Variants of a nanobody against a Xylariales defective in cullin neddylation protein

The binder covered a mostly helical surface of its target, the defective in cullin neddylation protein from Xylariales, where helices and loops formed a hydrophobic patch beside a stretch of acidic and polar residues. All structures and changes in binding described here were computed, and none was measured at the bench.

Target sequence: MPPSTSQKALIDHFVARTGTDRKRAERLLKAAGWDLEASLRSNYPHSAGPSESSLKAQFESLRTSEDSADTMGADSTMSYLQQLGVSLDDASMFLGLQVLQAEKIGELSKERFVKSWKEANVEGDVTHQKNYIANKLRLMSTDPKIFRDVYRHAFVLGKEGEARAVTLEMAETFWQILFAAPGRPWVGSQTGINWLEQWLAFLTEKWTRTVSKDMWNQTYEFATKSIEDESLSFWSEDGAWPGVIDQFVAWYNEKRSATGAMEVDS

Starting nanobody: EVQLVESGGGLVQPGRSLTLSCAASGFSFEYTAMGWYRQAPGKQRELVAAIRKKETDYADSVKGRFTISRDNAKNSIYLQMNSLRPEDTALYYCARMLRLNNTGFPVWGQGTQVTVSS

Predicted starting complex, target first:
């Protein structure tokens, strides 16, 4: 008996999730009473997720003769990121590196490559991987958890050598990329205050030190709150904010008072 | 979209000078590291000079002869090349960089040709 319209849709979905042929998909679905998720759990428990051997083979095809046996260097990593559909000039690069669990810009170990795609449960081919990245990228500017993970991972990427901090110049470069589309624009939601511009101007005028992990992480927390509340009512001098944030708020408030700055109307 | 447009290349005699220009757009220029790379025929692309806010860095082969500078008002960087040698012949690329060294994932312009021959 030929499958119904709804049964054809289940076959299509099963094929898309598993990569198997339609005849096998129909057979397995029939055996599970046309229960898609039950059939996938029983026959493809990770939605036909990747084998280690397929991921290792993919890594080898991406690696070049100039790379070591277990690590892609800068050129290979850059080429792979572009195949995944990210741009090297915006926050999608940081998303790609975060998904890959990269520990350095310009370096991707076989271990991290295999681990990251197994954890994501994505087949060991560029087409499936590109689709996974495209979906996360679409959600990044609206899902706080996705962007937060990308932002926090960027600190790891910005360190050099054994340093525990990022240089101010590197942090400023990363903030400009991360706090712009397709990342999260650091702009007030009420009147459009360009907080990123204010922050960078403040740092240029008042800050000469490196950026610690705490400062990096707390800048994200402050940014998130300042987007939603341009009056900064969530901040207090007695709060647990790092001193650099206290200094920023003081600098911004003094600047507004001195110029007769525009009122924030809500 | 990052856009980088190089200009100023040409044919010059050894010992002469040349100034390259790069106009940039599509990013916050003032806070971004920029640089010049070059690629000679049959050679790998190499970093020549890099600049960020207060800091510059140069390849050993060009120190004392080349000077990188930036004009934030014009969103431009420049490479002043003095005492040119035949081995400076290359296609010169402007780059937006994440850091001052080769591991910074540069985004490239199309390049401008410099030819030094007697």
């Amino acid at each position: 008996m030929p499958p119904s319209t709804s049964q054809k849709a289940l076959i299509d979905h099963f094929v898309a999730r598993t990569g198997t042929d339609r005849k096998r998909a129909e057979r397995l679905l029939k055996a599970a009473g046309w229960d898609l998720e039950a059939s996938l759990r029983s026959n493809y428990p990770h939605s036909a997720g990747p084998s280690e051997s397929s991921l290792k083979a993919q890594f080898e095809s991406l690696r070049t003769s100039e790379d070591s046996a277990d690590t892609m260097g800068a050129d290979s990593t850059m080429s792979y990121l572009q195949q995944l559909g990210v741009s090297l000039d915006d926050a999608s690069m940081f998303l790609g590196l975060q998904v890959l669990q990269a520990e350095k810009i310009g370096e991707l170990s076989k271990e991290r490559f295999v681990k990251s795609w197994k954890e994501a449960n994505v087949e060991g081919d560029v087409t499936h991987q590109k689709n996974y990245i495209a979906n996360k990228l679409r959600l990044m500017s609206t899902d706080p958890k996705i962007f937060r993970d990308v932002y926090r991972h960027a600190f790891v990427l910005g360190k050099e050598g054994e340093a525990r901090a990022v240089t101010l110049e590197m942090a400023e470069t990363f903030w400009q990329i991360l706090f712009a589309a397709p990342g999260r624009p650091w702009v007030g939601s009420q009147t459009g205050i360009n907080w990123l511009e204010q922050w960078l101007a403040f740092l240029t005028e008042k800050w000469t030190r490196t950026v610690s992990k705490d400062m990096w992480n707390q800048t994200y927390e402050f940014a998130t709150k300042s987007i939603e509340d341009e009056s900064l009512s969530f901040w207090s001098e007695d709060g647990a904010w790092p001193g650099v944030i206290d200094q920023f708020v003081a600098w911004y408030n003094e600047k507004r008072s001195a110029t007769g700055a525009m009122e924030v109307d809500s | 979209e990052v856009q980088l447009v190089e200009s100023g290349g040409g044919l010059v005699q050894p010992g002469r000078s040349l100034t390259l220009s790069c106009a940039a757009s599509g990013f916050s220029f003032e806070y971004t590291a920029m640089g010049w790379y070059r690629q000679a025929p049959g050679k790998q692309r190499e970093l020549v000079a890099a600049i960020r806010k207060k800091e510059t860095d140069y390849a050993d082969s060009v120190k004392g002869r080349f000077t990188i500078s930036r004009d934030n008002a014009k969103n431009s960087i420049y490479l002043q090349m003095n005492s040119l040698r035949p081995e400076d012949t290359a296609l010169y690329y402007c780059a937006r960089m994440l850091r001052l060294n080769n591991t910074g994932f540069p985004v490239w312009g199309q390049g401008t040709q410099v030819t030094v021959s007697s």

Numbering ran sequentially along each chain and followed no antibody scheme. Each mutant was made from the baseline, meaning the best design so far, and was compared with it.

Mutant 1. F105L edited a CDR3 phenylalanine that lay against target A74, T77, M78, L81, M93, I105 and G106. The mutant was predicted to be a comparable hit to the baseline, which stayed unchanged. Leucine still reached target M78, M93, I105 and G106, so a fairly large aliphatic side chain seemed able to cover enough of this hydrophobic patch.

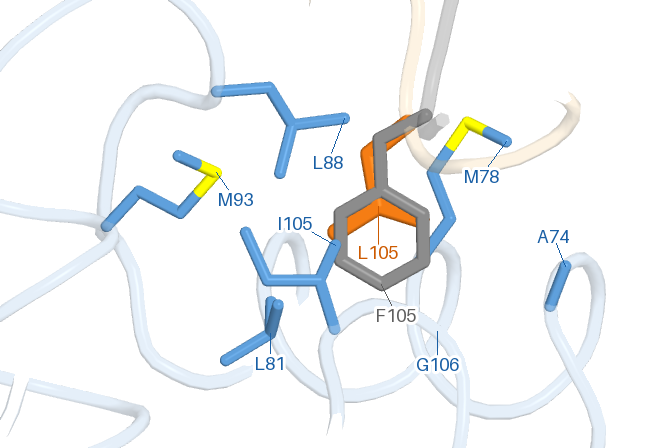
F105L near target M78, L81, M93 and I105, with the old side chain in gray, the new one in orange and target residues in blue. These views use one predicted model apiece and draw its polar contacts as dashes; some don't hold up in repeat predictions, and the text doesn't count them.

Mutant 2. S28L replaced a CDR1 serine that touched and hydrogen-bonded to target Q176. Per the model, binding moved upward, and this mutant became the baseline. L28 rested on target Q176, bonded to it through the binder's backbone, and reached target L196, while binder F105 picked up target L88. The added nonpolar contact probably accounted for the gain.

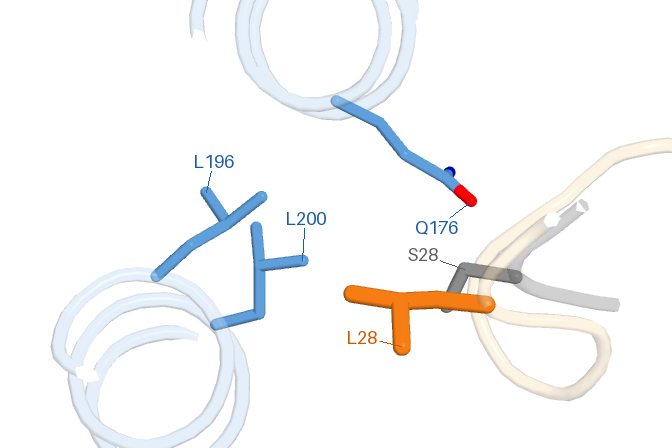
S28L with target Q176, L196 and L200.

Mutant 3. L98N changed a CDR3 leucine that sat against target I105 and T173 and made a backbone hydrogen bond to the latter. The edit was predicted to impair binding severely and was dropped. The mutant could not be placed reliably on the target, so no new contacts could be read. A polar amide was presumably a poor substitute for leucine beside an isoleucine.

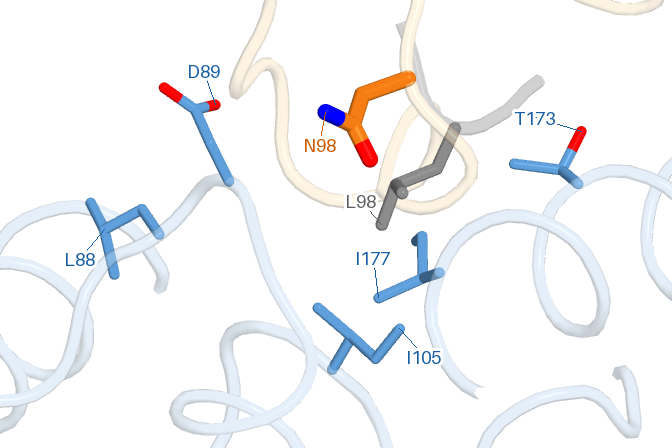
L98N with target L88, D89, I105, T173 and I177.

Mutant 4. R52K exchanged a CDR2 arginine that touched target E169 and formed a salt bridge with target E172. Judged against the baseline, the mutant's modelled hold on the target was looser, and R52 stayed. Lysine kept both interactions and added a hydrogen bond to the backbone of target E169. The contacts did not explain the loss, though they suggested that positive charge alone did not decide the result here.

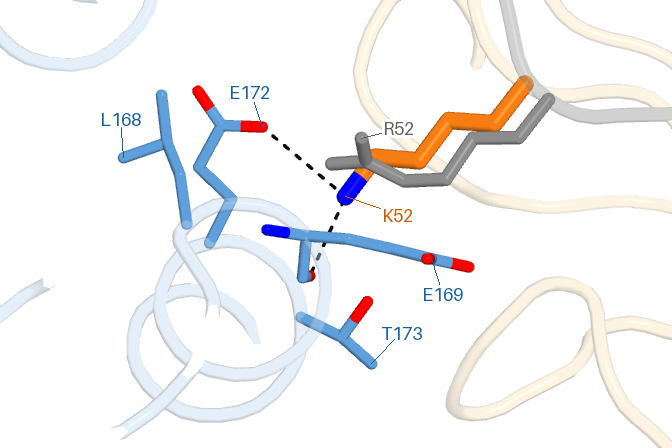
R52K with target L168, E169, E172 and T173.

Mutant 5. F105V returned to the CDR3 phenylalanine, which now contacted target A74, T77, M78, L81, L88, M93 and G106. In the prediction it appeared highly detrimental to binding, and it was not kept. No trustworthy complex emerged. Since leucine had been tolerated, valine was probably too short, or branched too near the backbone, to fill the patch.

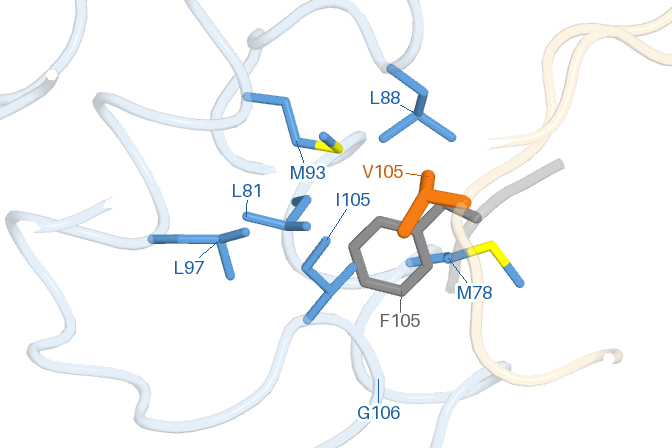
F105V among target M78, L81, L88, M93, L97 and I105.

Mutant 6. L98A substituted alanine for the CDR3 leucine lying against target I105 and T173. Affinity was predicted to decrease sharply, so the baseline stood. The model settled on no dependable binding position. Alanine is nonpolar, so the result suggested that this site needed leucine's bulk as well as its hydrophobic character.

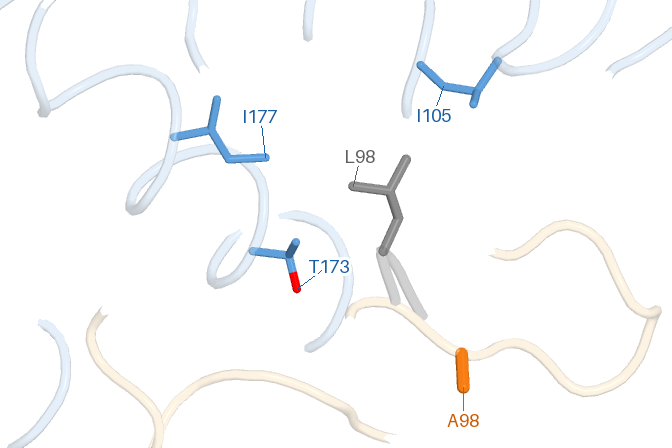
L98A laid onto the earlier design's pose, with target I105, T173 and I177.

Mutant 7. F27N edited a CDR1 phenylalanine that only grazed target Q176. The mutant was computed to be a weaker hit than the baseline and was set aside. Asparagine made equally little contact, but the binder shifted on the target. Binder L28 traded target L196 for I177, and binder L28 and T32 both lost hydrogen bonds to target Q176. Binder Y31 gained contact with target Q176 and a backbone hydrogen bond to target T173. The phenylalanine may have supported the shape of CDR1 and thereby positioned its neighbours.

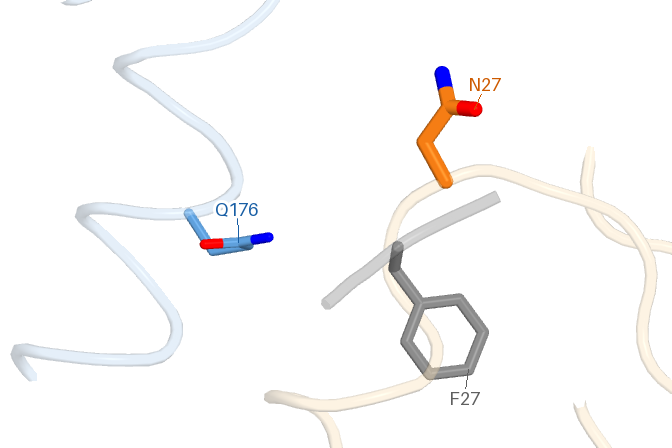
F27N beside target Q176.

Mutant 8. R52Y put tyrosine in place of the CDR2 arginine that touched target E169 and paired with target E172. Modelled binding rose relative to the baseline, and the edit was carried forward. Y52 stayed against target E169 and replaced the salt bridge to E172 with a hydrogen bond. In CDR3, binder L100 gained contact with target E169, and the side chain of binder L98 now rested on target F174 instead of T173. With tyrosine ahead of arginine and lysine behind it, a broad, flat group able to hydrogen-bond seemed to matter more than charge.

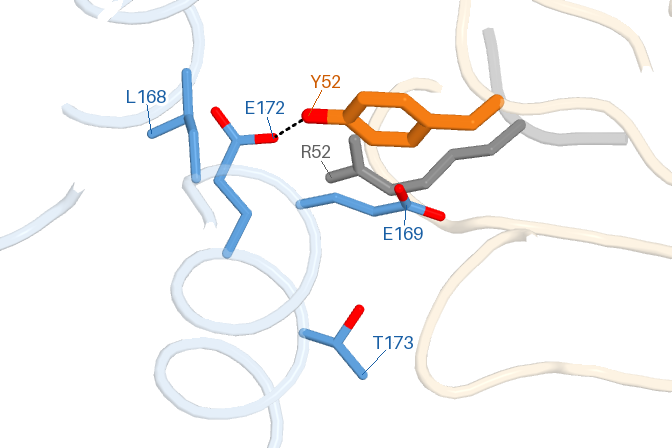
R52Y with target L168, E169, E172 and T173.

Mutant 9. A33K lengthened a CDR1 alanine that scarcely reached target E169. By the model's estimate the edit impaired binding, and A33 was retained. Lysine lay against target E169 and formed a salt bridge with it, but binder L100 lost both its contact and its backbone hydrogen bond to that glutamate. Binder L98 touched target T173 again while losing its backbone bond to it. The new charge pair probably cost more in disturbed CDR3 contacts than it returned.

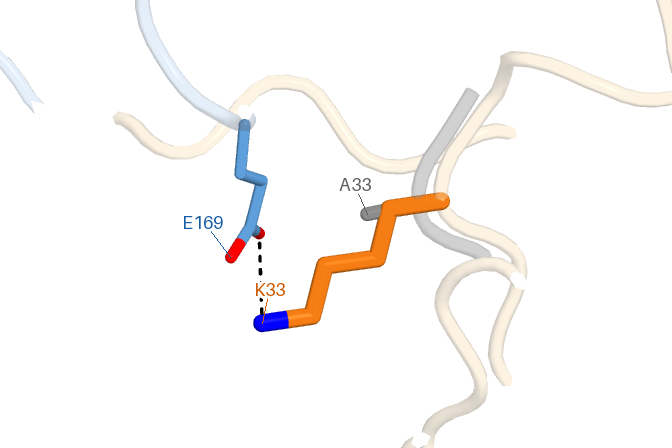
A33K beside target E169.

Mutant 10. R96K changed a CDR3 arginine in marginal contact with target L88, D89 and I177. The mutant's predicted grip was looser than the baseline's, and it was discarded. Lysine made no consistent contact with the target. Binder V2 came away from target D89, binder L98 left target F174, and binder L28 lost its backbone bond to target Q176. These scattered losses suggested that the arginine helped organize the binding loops.

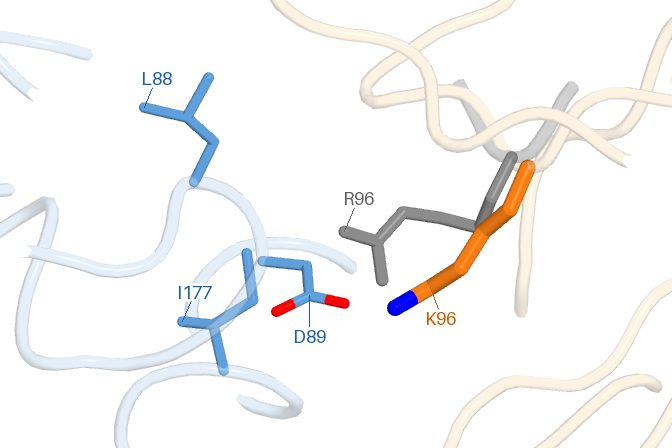
R96K with target L88, D89 and I177.

Mutant 11. R99S shortened a CDR3 arginine that formed a salt bridge with target E160 and touched target E169 and M170. In the model the edit appeared beneficial to binding, and it joined the baseline. Serine kept the contacts with target E169 and M170 without the salt bridge. Binder N102 now reached target M170, while binder F105 lost target L88. The smaller residue may have let the loop settle around the methionine, and exposed salt bridges often contribute little.

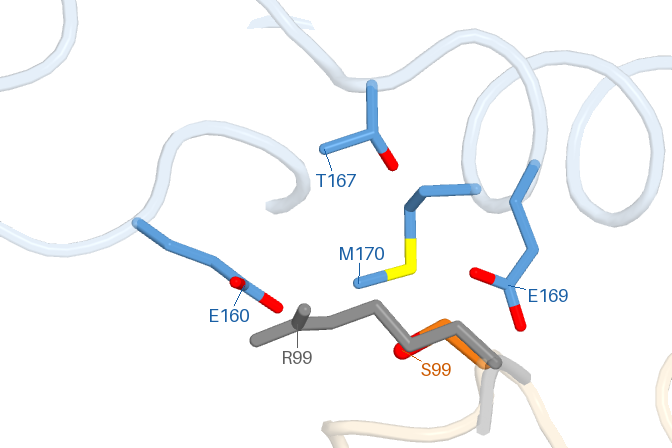
R99S with target E160, T167, E169 and M170.

Mutant 12. L98D introduced aspartate at the CDR3 leucine, which by then touched target I105 and F174 and made a backbone hydrogen bond to target T173. Computed affinity fell steeply, and L98 stayed. No credible bound arrangement was found. Burying a carboxylate among nonpolar side chains was probably too costly, in line with the need for hydrophobic bulk suggested by asparagine and alanine.

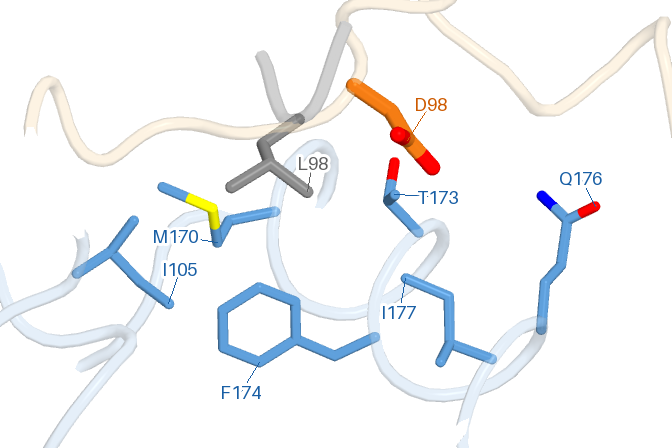
L98D laid onto the earlier design's pose, with target I105, M170, T173, F174 and I177.

Mutant 13. L100R replaced a CDR3 leucine that lay against target E169 and made a backbone hydrogen bond to it. The mutant was predicted to be a stronger hit and became the baseline. Arginine preserved both interactions and added a salt bridge to the same glutamate. Unlike lysine at binder position 33, it supplied the charge without displacing existing contacts, which likely explained the difference.

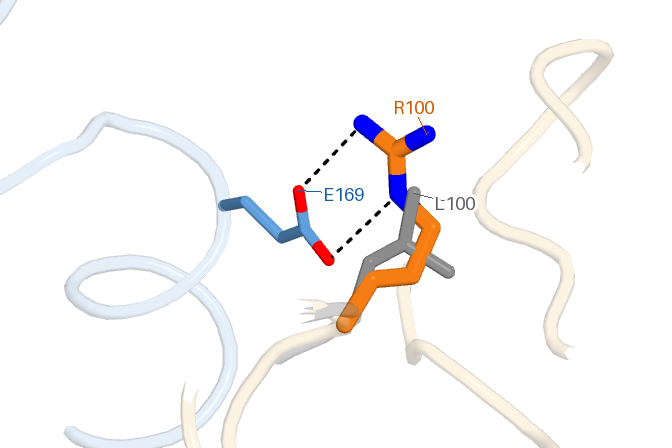
L100R beside target E169.

Mutant 14. L28T edited the CDR1 leucine that contacted target Q176, L196 and E197 and made a backbone hydrogen bond to Q176. Per the model, binding moved downward, and the baseline was kept. Threonine retained the backbone bond and added another hydrogen bond to target Q176, but lost the leucine's packing. Binder Y31 gained a hydrogen bond to target E197, and binder V107 lost contact with target D89. As with serine, polar bonding apparently could not match a larger nonpolar side chain here.

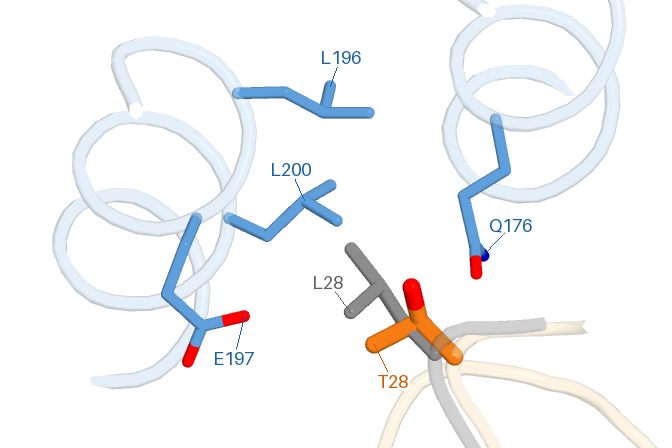
L28T with target Q176, L196, E197 and L200.

The best design carried S28L/R52Y/R99S/L100R. It was predicted to bind far better than the starting nanobody, and its interface was modelled with confidence.

Final nanobody: EVQLVESGGGLVQPGRSLTLSCAASGFLFEYTAMGWYRQAPGKQRELVAAIYKKETDYADSVKGRFTISRDNAKNSIYLQMNSLRPEDTALYYCARMLSRNNTGFPVWGQGTQVTVSS

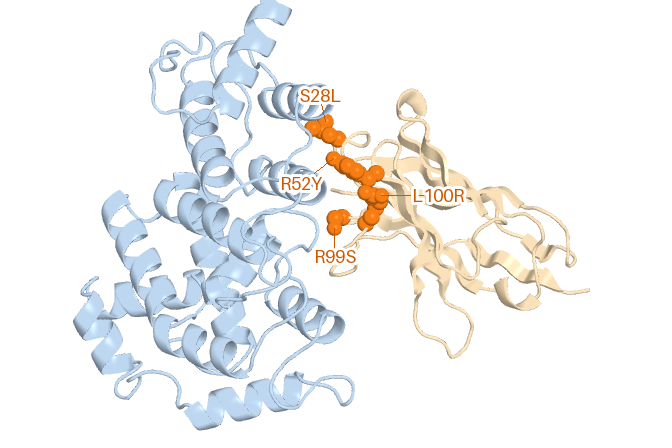
The whole final complex, with the target in pale blue, the binder in pale orange and the side chains that differ from the start as orange spheres.

Overall, the predictions favored two large hydrophobic anchors in the binder's CDR3: leucine at 98 against target I105 and F174, and phenylalanine or leucine at 105 on the patch around target M78 and M93. In CDR1 they favored leucine at 28, reaching from target Q176 to L196. Along the acidic stretch at target E169 and E172, they preferred a binder with tyrosine at 52, a small serine at 99 and arginine at 100. Binder F27 and R96 seemed worth keeping despite little direct contact. The predictions argued most strongly against small, polar or acidic residues at binder position 98 and valine at 105. They also disfavored small polar residues at 28 and lysine at 33 or 52, even though both lysines formed salt bridges with the target.